# A nanobody against a bacterial DUF1801 domain-containing protein

We begin with a nanobody that sits across a loop and the neighboring helices of a bacterial DUF1801 domain-containing protein, using its CDRs and part of its framework.

Target sequence: MELTEYLANIPKSRKSRFESIRKRIKILYLKAKESMRYKMPTYEFAEGWVALANQKSYISLYTCSFAHIAEFKDKHGTIKTGRGCINFRDRDEIPLTDLDSVIQSAMEFRH

Starting nanobody: EVQLVESGGGLVQAGGSLRLSCVASGITDDDDQLAWYRQPPGNERDWVATIYLDIKAYADSVKGRFTVSRDNAKNTLYLQMNSLEPEDTATYYCWDLDNRIWGQGTLVTVSS

Co-folded model of the target and the binder:
């Protein structure tokens, strides 16, 4: 699936929320490559990356490890997380400024 | 080795202006992504502005008041700060994303 088609398929009820996170990533990392590498919008700079997905029940921000999201989870304990992802349910308020540190940690990470 | 040194900070009254400079020593590429961050007293470091080539982006809190620019011949990044508010009080840092280098910071204090 091409990026344009993926974005067009995001439900109307989620489009503004999805775009708010996507725009934040792109503003912070103007050099980042945007692609469909992991079958979802993926943002890469050097070895670092994040990916942003429209899932069935939530919007997921993916990183390579829990280390990038641990501090966010401590501050926002009611927002669901996985091993390296944050899952924003439709009822969750997205704390965009608090995502900056998650995005920075993941995008600037050296493997 | 690349090093970044900020200057131009100081005490200014609300409504005033300051221009910060960040001079890079060593070899830098004209296409590095550069940024300004600030750390208010007792708070985390916050993103302020970014420049990559001729593309500029700003935090909402400074948009319309601050202007980022660079002079590649001088290896210098600038932040022109107008209409300063007490909430702009912070240590300002420059950041070179490609080299992953921070400057040491310059203190800006905006008094009412």

Every structure and outcome here comes from computation, not from measurement. Numbering runs sequentially along each chain and follows no antibody scheme.

The target loop carries Tyr29, Leu30 and Lys31. Binder Gln33 hydrogen-bonds to its backbone, binder Tyr52 rests against it, and binder Asp98 forms a salt bridge with the lysine. On one side, binder Trp47 covers target Ile27 and Leu28; on the other, binder Leu97 meets target Tyr29, Phe45 and Glu108.

Each round makes substitutions in the nanobody and compares the result with the parent sequence, the best design so far.

## Round 1

If we introduce Leu97Val and Asn99Ser, what we see is tighter predicted binding, and both are carried forward. The shorter valine keeps target Tyr29 and Phe45 but lets go of Glu108, while binder position 99 has no stable contact either way. Binder Gln33 also shifts, trading its hydrogen bond to the backbone of target Lys31 for one to Ile27. A compact hydrophobic residue may fit the aromatic pair better, though we cannot separate the two substitutions.

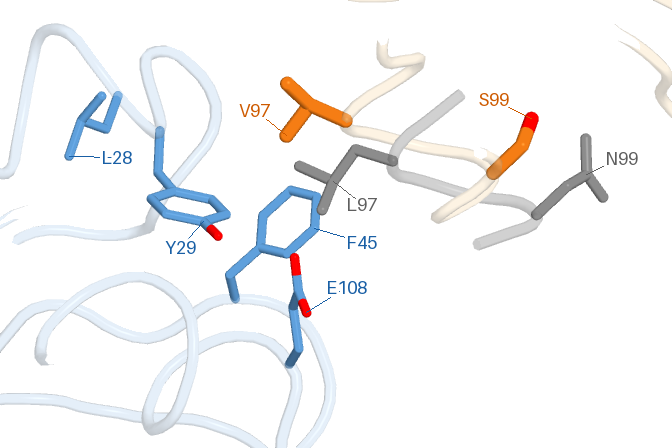
Leu97Val and Asn99Ser near target Tyr29, Phe45 and Glu108, with old side chains gray, new ones orange and target residues blue. Each close-up shows one of several predicted models, with close polar atoms joined by dashes; the text follows the consensus of the predictions, so the two can differ.

## Round 2

The modeled complex suggests that Thr50Met, Trp95Tyr and Arg100Glu loosen binding greatly, so the parent sequence stays. In the parent, binder Trp95 and Arg100 both lean on target Glu108, and binder Thr50 grazes target Ile27 and Leu30. The variant cannot be placed reliably. Glutamate might look a good partner for target Arg110, but it would also bring negative charge toward Glu108.

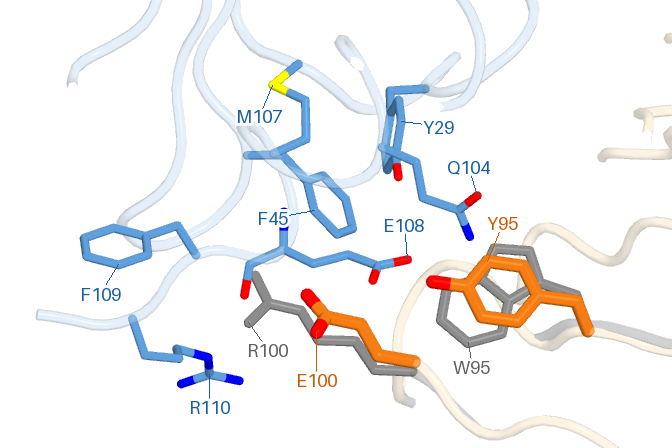
Arg100Glu and Trp95Tyr, overlaid on the parent's pose, near target Gln104, Glu108 and Arg110.

## Round 3

The change is Asp32Met, Trp95Leu and Arg100Lys; the predicted verdict is destabilizing for binding. The nanobody sits differently, with its Met32 brushing target Lys12. Neither the leucine nor the lysine finds a lasting partner, so their predecessors' contacts with target Glu108 are gone. Keeping a positive charge at binder position 100 is not enough in this combination.

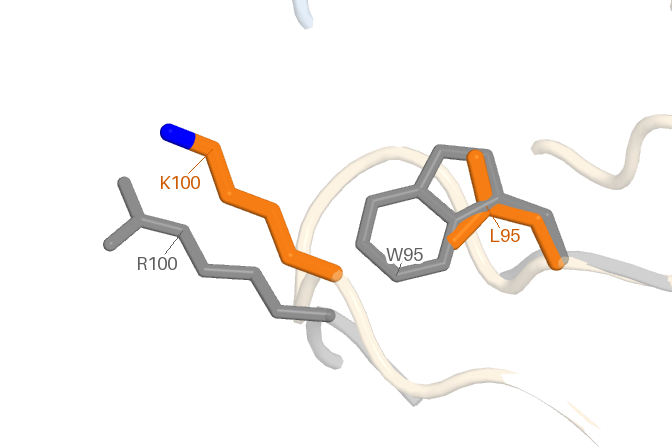
Arg100Lys and Trp95Leu, with the parent nanobody overlaid on the variant's pose.

## Round 4

Should we make Thr28Ile, Val97Leu and Ser99Asn, recognition of the target is expected to deteriorate. This undoes round 1 and adds an isoleucine with no regular contact. Leucine still meets target Tyr29 and Phe45, but binder Gln33 returns to its starting arrangement and binder Trp47 loses target Arg24. The larger side chain may nudge the rest of the interface.

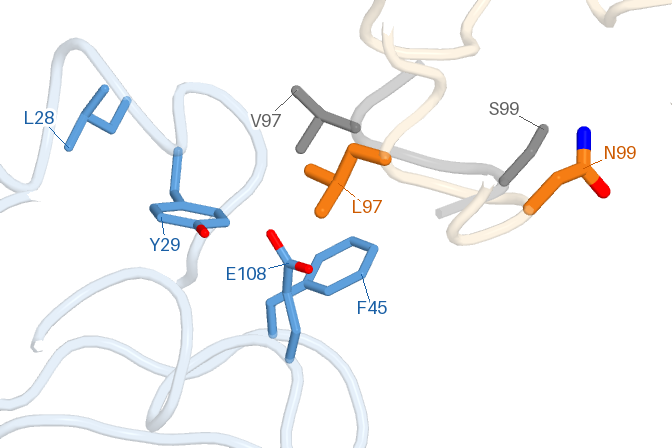
Val97Leu and Ser99Asn near target Tyr29, Phe45 and Glu108.

## Round 5

If we introduce Asp98Thr and Arg100Gln, we see much looser predicted binding. In the parent sequence, the aspartate pairs with target Lys31, and the arginine hydrogen-bonds to the backbone of target Glu108. No dependable pose emerges for the variant. Both replacements are neutral and threonine cannot form a salt bridge, so CDR3 plausibly loses its hold in both places.

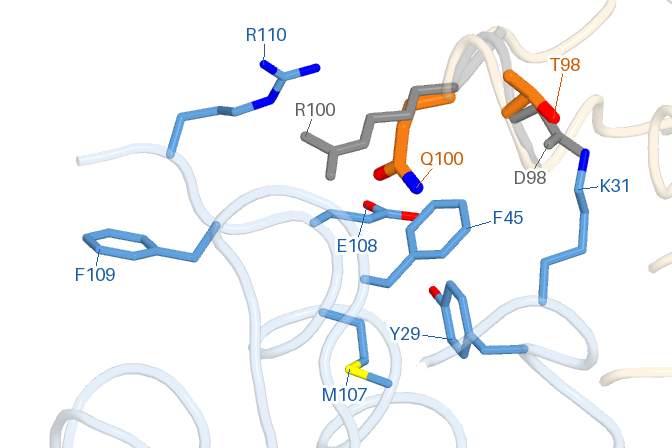
Arg100Gln and Asp98Thr, overlaid on the parent's pose, near target Lys31, Glu108 and Arg110.

## Round 6

The modeled complex suggests that Asp29Ser, Ile55Glu and Ala57Tyr tighten binding, and all three join the parent sequence. Where alanine reaches only target Ile27, tyrosine spans Ile27 and Leu30. Binder position 55 still just skims target Leu30, and binder position 29 remains without a steady partner. A ring covering more hydrophobic surface is the likeliest explanation, although it is not tested alone.

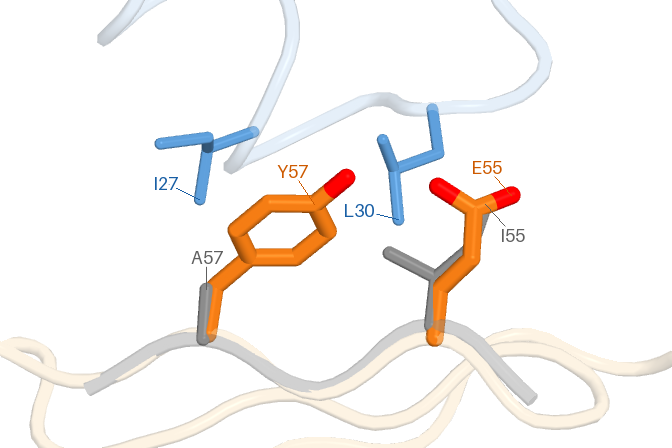
Ala57Tyr and Ile55Glu near target Ile27 and Leu30.

## Round 7

For Tyr57Phe, Asp98Ala and Arg100Lys, the computed verdict is strongly destabilizing. We have no trustworthy pose, so we reason from the parent. Phenylalanine keeps a ring that could cover target Ile27 and Leu30, which turns suspicion toward CDR3. Alanine cannot pair with target Lys31, and lysine lacks the broad, flat tip of the arginine that lies along target Glu108 and Arg110.

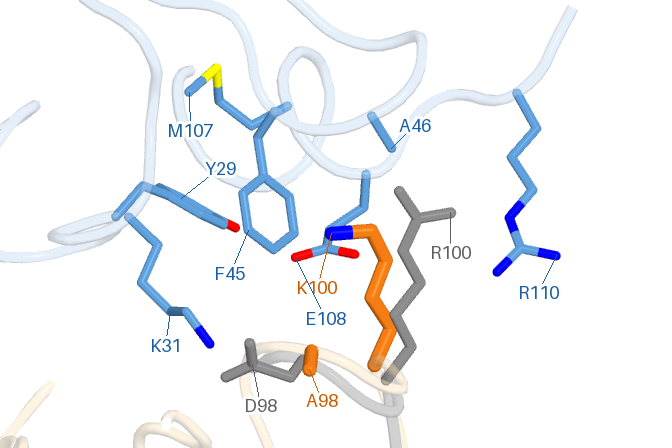
Arg100Lys and Asp98Ala, overlaid on the parent's pose, near target Lys31, Glu108 and Arg110.

## Round 8

Should we make Thr28Ile, Asp32Asn and Ser99Arg, recognition is predicted to improve, and this becomes the parent sequence. None of these positions holds a stable target contact before or after. Elsewhere, binder Asp46 settles against target Thr97, yet also approaches the like charges of target Asp98 and Asp100. The contacts do not explain this gain.

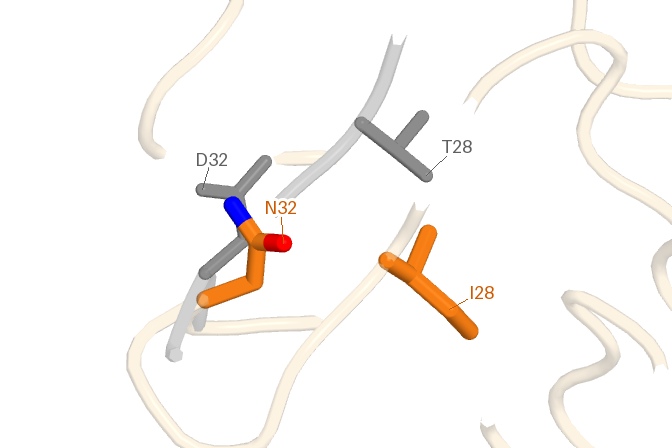
Thr28Ile and Asp32Asn, with the earlier nanobody overlaid on the variant's pose.

## Round 9

If we introduce Gln33Ile and Thr50Asp, predicted binding becomes far looser. The parent's glutamine hydrogen-bonds to the backbone of target Ile27, Leu28 and Leu30, which an isoleucine side chain cannot do. Aspartate would put a charge beside the hydrophobic Ile27 and Leu30 of the target. Either could be costly, but the variant's placement is too uncertain to tell.

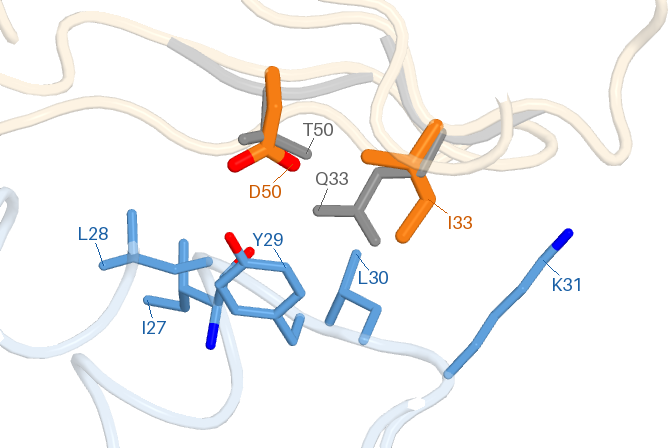
Gln33Ile and Thr50Asp, overlaid on the parent's pose, near target Ile27, Leu28 and Leu30.

## Round 10

Modeling suggests that Tyr57Asp and Arg100Met loosen binding sharply, leaving no well-defined pose. Aspartate offers a short, charged side chain where a ring covers target Ile27 and Leu30. Methionine retains much of arginine's length, but cannot supply the salt bridge that this parent makes with target Glu108. Both losses may contribute.

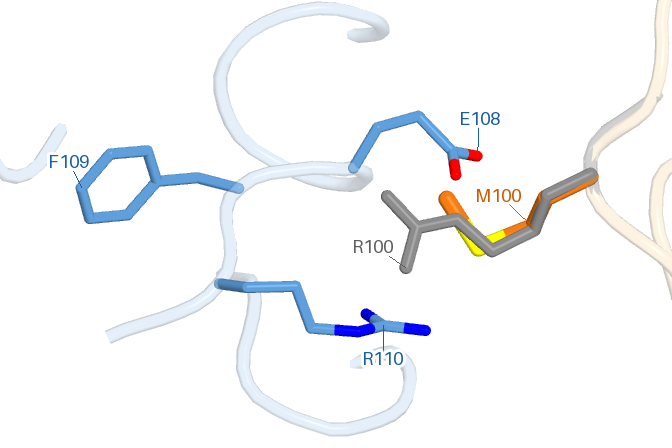
Arg100Met, overlaid on the parent's pose, near target Glu108, Phe109 and Arg110.

## Round 11

The change is Tyr52Phe with Asp98Met; the predicted verdict is strongly destabilizing. Phenylalanine rests on target Leu30 and Lys31 just as tyrosine does. Methionine also stays against that lysine, but the salt bridge disappears. With the packing preserved, the lost charge pair is the likelier cause, though the tyrosine hydroxyl may matter too.

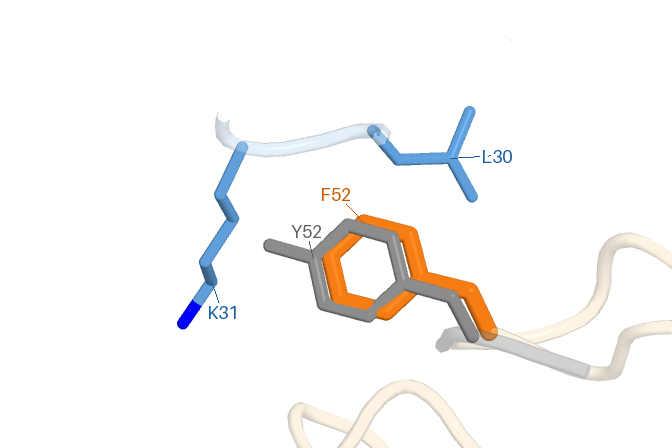
Tyr52Phe near target Leu30 and Lys31.

## Round 12

Should we make Thr50Arg and Tyr52His, recognition is expected to deteriorate greatly. The small threonine lies at the edge of target Ile27 and Leu30, where a long, charged arginine may not fit. Histidine offers a smaller, more polar ring to target Leu30 and Lys31. These are inferences, since the model cannot place the variant with confidence.

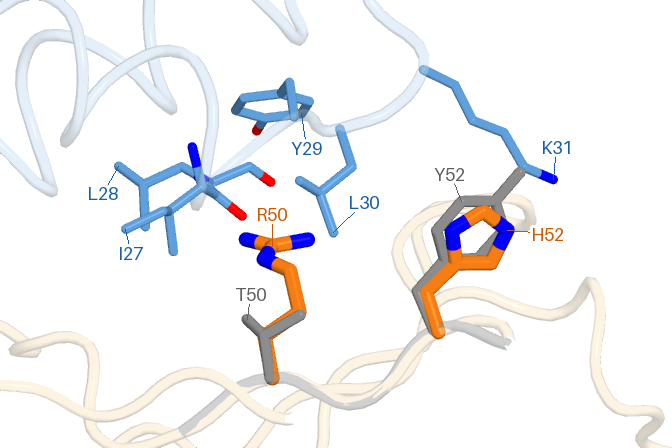
Thr50Arg and Tyr52His, overlaid on the parent's pose, near target Ile27, Leu30 and Lys31.

## Round 13

If we introduce Tyr52Val, Tyr57Arg and Trp95Ser, we see much weaker predicted binding and no reliable pose. Each substitution removes an aromatic side chain: the parent's tyrosines together cover target Ile27, Leu30 and Lys31, and its tryptophan meets target Glu108. Small or charged replacements probably cannot match those broad surfaces.

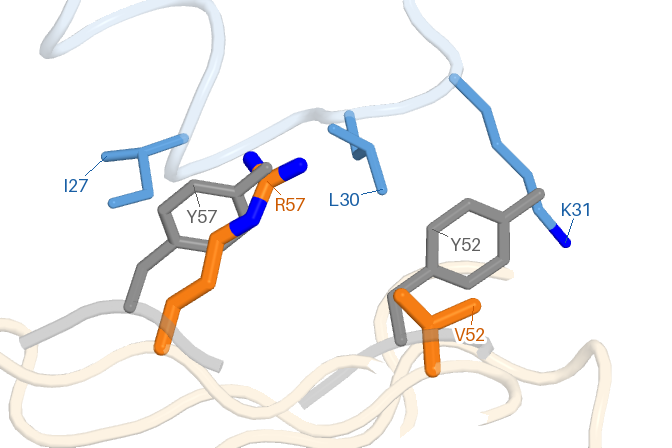
Tyr57Arg and Tyr52Val near target Ile27, Leu30 and Lys31.

## Round 14

The modeled complex suggests that Asp31Glu, Tyr52Ser and Tyr57Leu loosen binding by a wide margin. Glutamate keeps the backbone hydrogen bond to target Lys31 but loses aspartate's salt bridge, despite having the same charge. Serine scarcely reaches target Leu30 and Lys31, and leucine holds target Leu30 while giving up Ile27. A new salt bridge between binder Glu44 and target Lys75 apparently does not compensate.

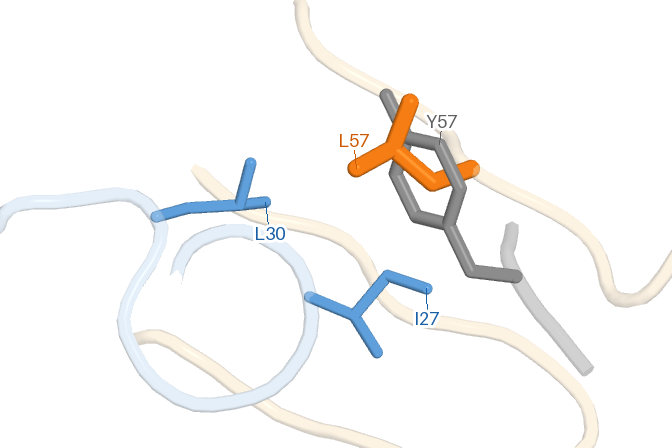
Tyr57Leu near target Ile27 and Leu30.

## Round 15

For Asp31Ser, Thr50Ile and Tyr52Val, the computed verdict is a large loss of binding, with the pose unresolved. Target Lys31 stands to lose both an acidic partner and the ring that lies against it. Isoleucine might seem suited to nearby target Ile27 and Leu30, but any benefit is hidden in this combination.

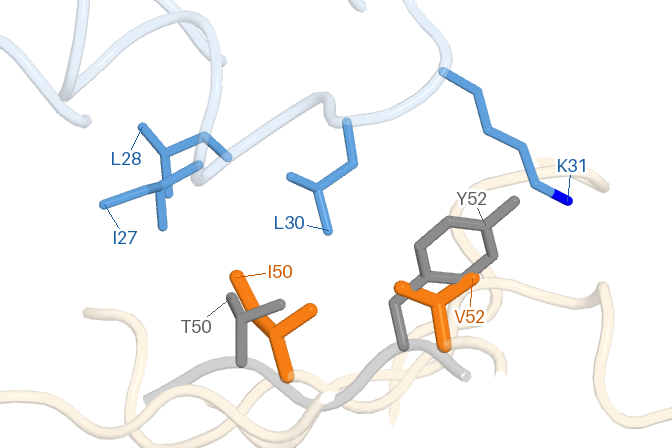
Thr50Ile and Tyr52Val near target Ile27, Leu30 and Lys31.

## Round 16

Should we make Asp31Gly, Thr50Asp and Tyr52Arg, recognition is predicted to deteriorate severely. Glycine removes an acid that pairs with target Lys31, while arginine would bring positive charge toward that same lysine. The new aspartate would face the target's hydrophobic Ile27 and Leu30. Mismatched charge is a reasonable reading, though we have no credible pose to check it against.

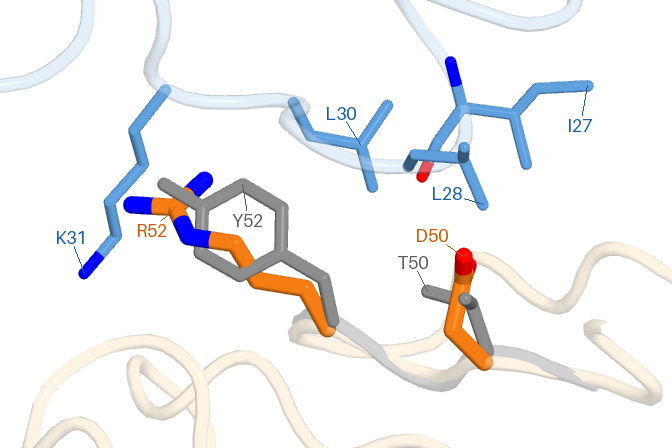
Thr50Asp and Tyr52Arg, overlaid on the parent's pose, near target Ile27, Leu30 and Lys31.

## Round 17

If we introduce Gln33Leu, Tyr52Lys and Tyr57Ile, what we see is far looser predicted binding and an uncertain placement. Leucine cannot reproduce glutamine's side-chain hydrogen bonds to the target backbone. Lysine may repel target Lys31, and isoleucine probably covers less of target Ile27 and Leu30 than tyrosine does.

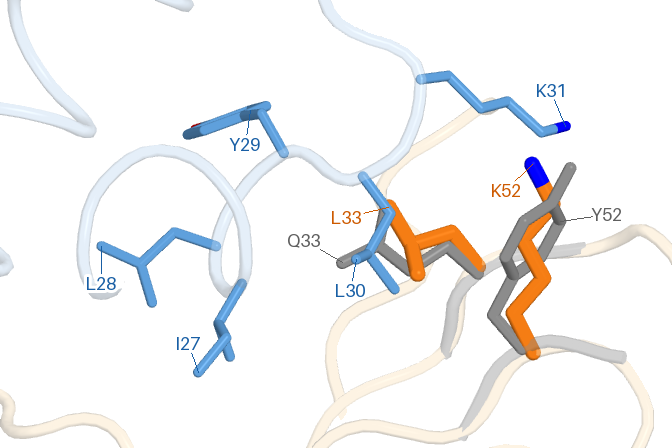
Gln33Leu and Tyr52Lys, overlaid on the parent's pose, near target Ile27, Leu28, Leu30 and Lys31.

## What this target wants from a binder

The best design comes from round 8. It is predicted to bind far better than the start, with a confidently modeled interface. Relative to the start, it carries Thr28Ile, Asp29Ser, Asp32Asn, Ile55Glu, Ala57Tyr, Leu97Val and Asn99Arg.

Final nanobody: EVQLVESGGGLVQAGGSLRLSCVASGIISDDNQLAWYRQPPGNERDWVATIYLDEKYYADSVKGRFTVSRDNAKNTLYLQMNSLEPEDTATYYCWDVDRRIWGQGTLVTVSS

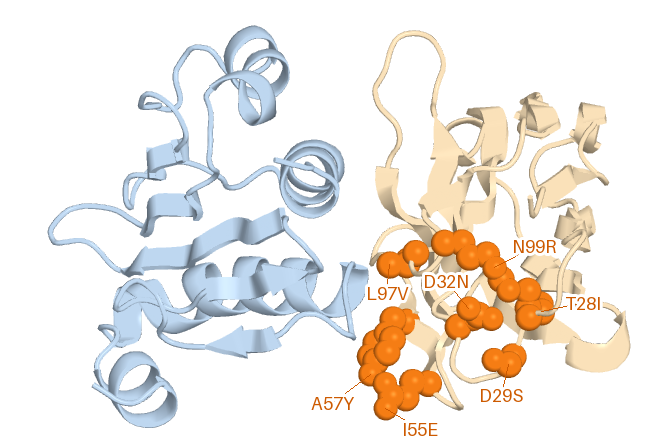
The whole final complex, with the target pale blue, the binder pale orange and side chains that differ from the start as orange spheres.

The predictions favor a binder that surrounds the target stretch from Ile27 to Lys31. Binder Gln33 supplies an amide for its backbone, and binder Asp31 and Asp98 supply short acids for its lysine. Aromatic rings at binder Trp47, Tyr52 and Tyr57 cover its hydrophobic side chains. Next to this stretch, the predictions favor a compact binder Val97 against target Tyr29 and Phe45, with binder Trp95 and Arg100 holding target Glu108.

They disfavor designs that remove those acids, shrink the rings, make binder position 33 hydrophobic, put bulk or charge at binder position 50, or replace binder Arg100, even with lysine. Because the substitutions always come in groups, each preference is an inference. Taken together, the predictions favor keeping the polar partners in place while broadening the cover over target Ile27 and Leu30.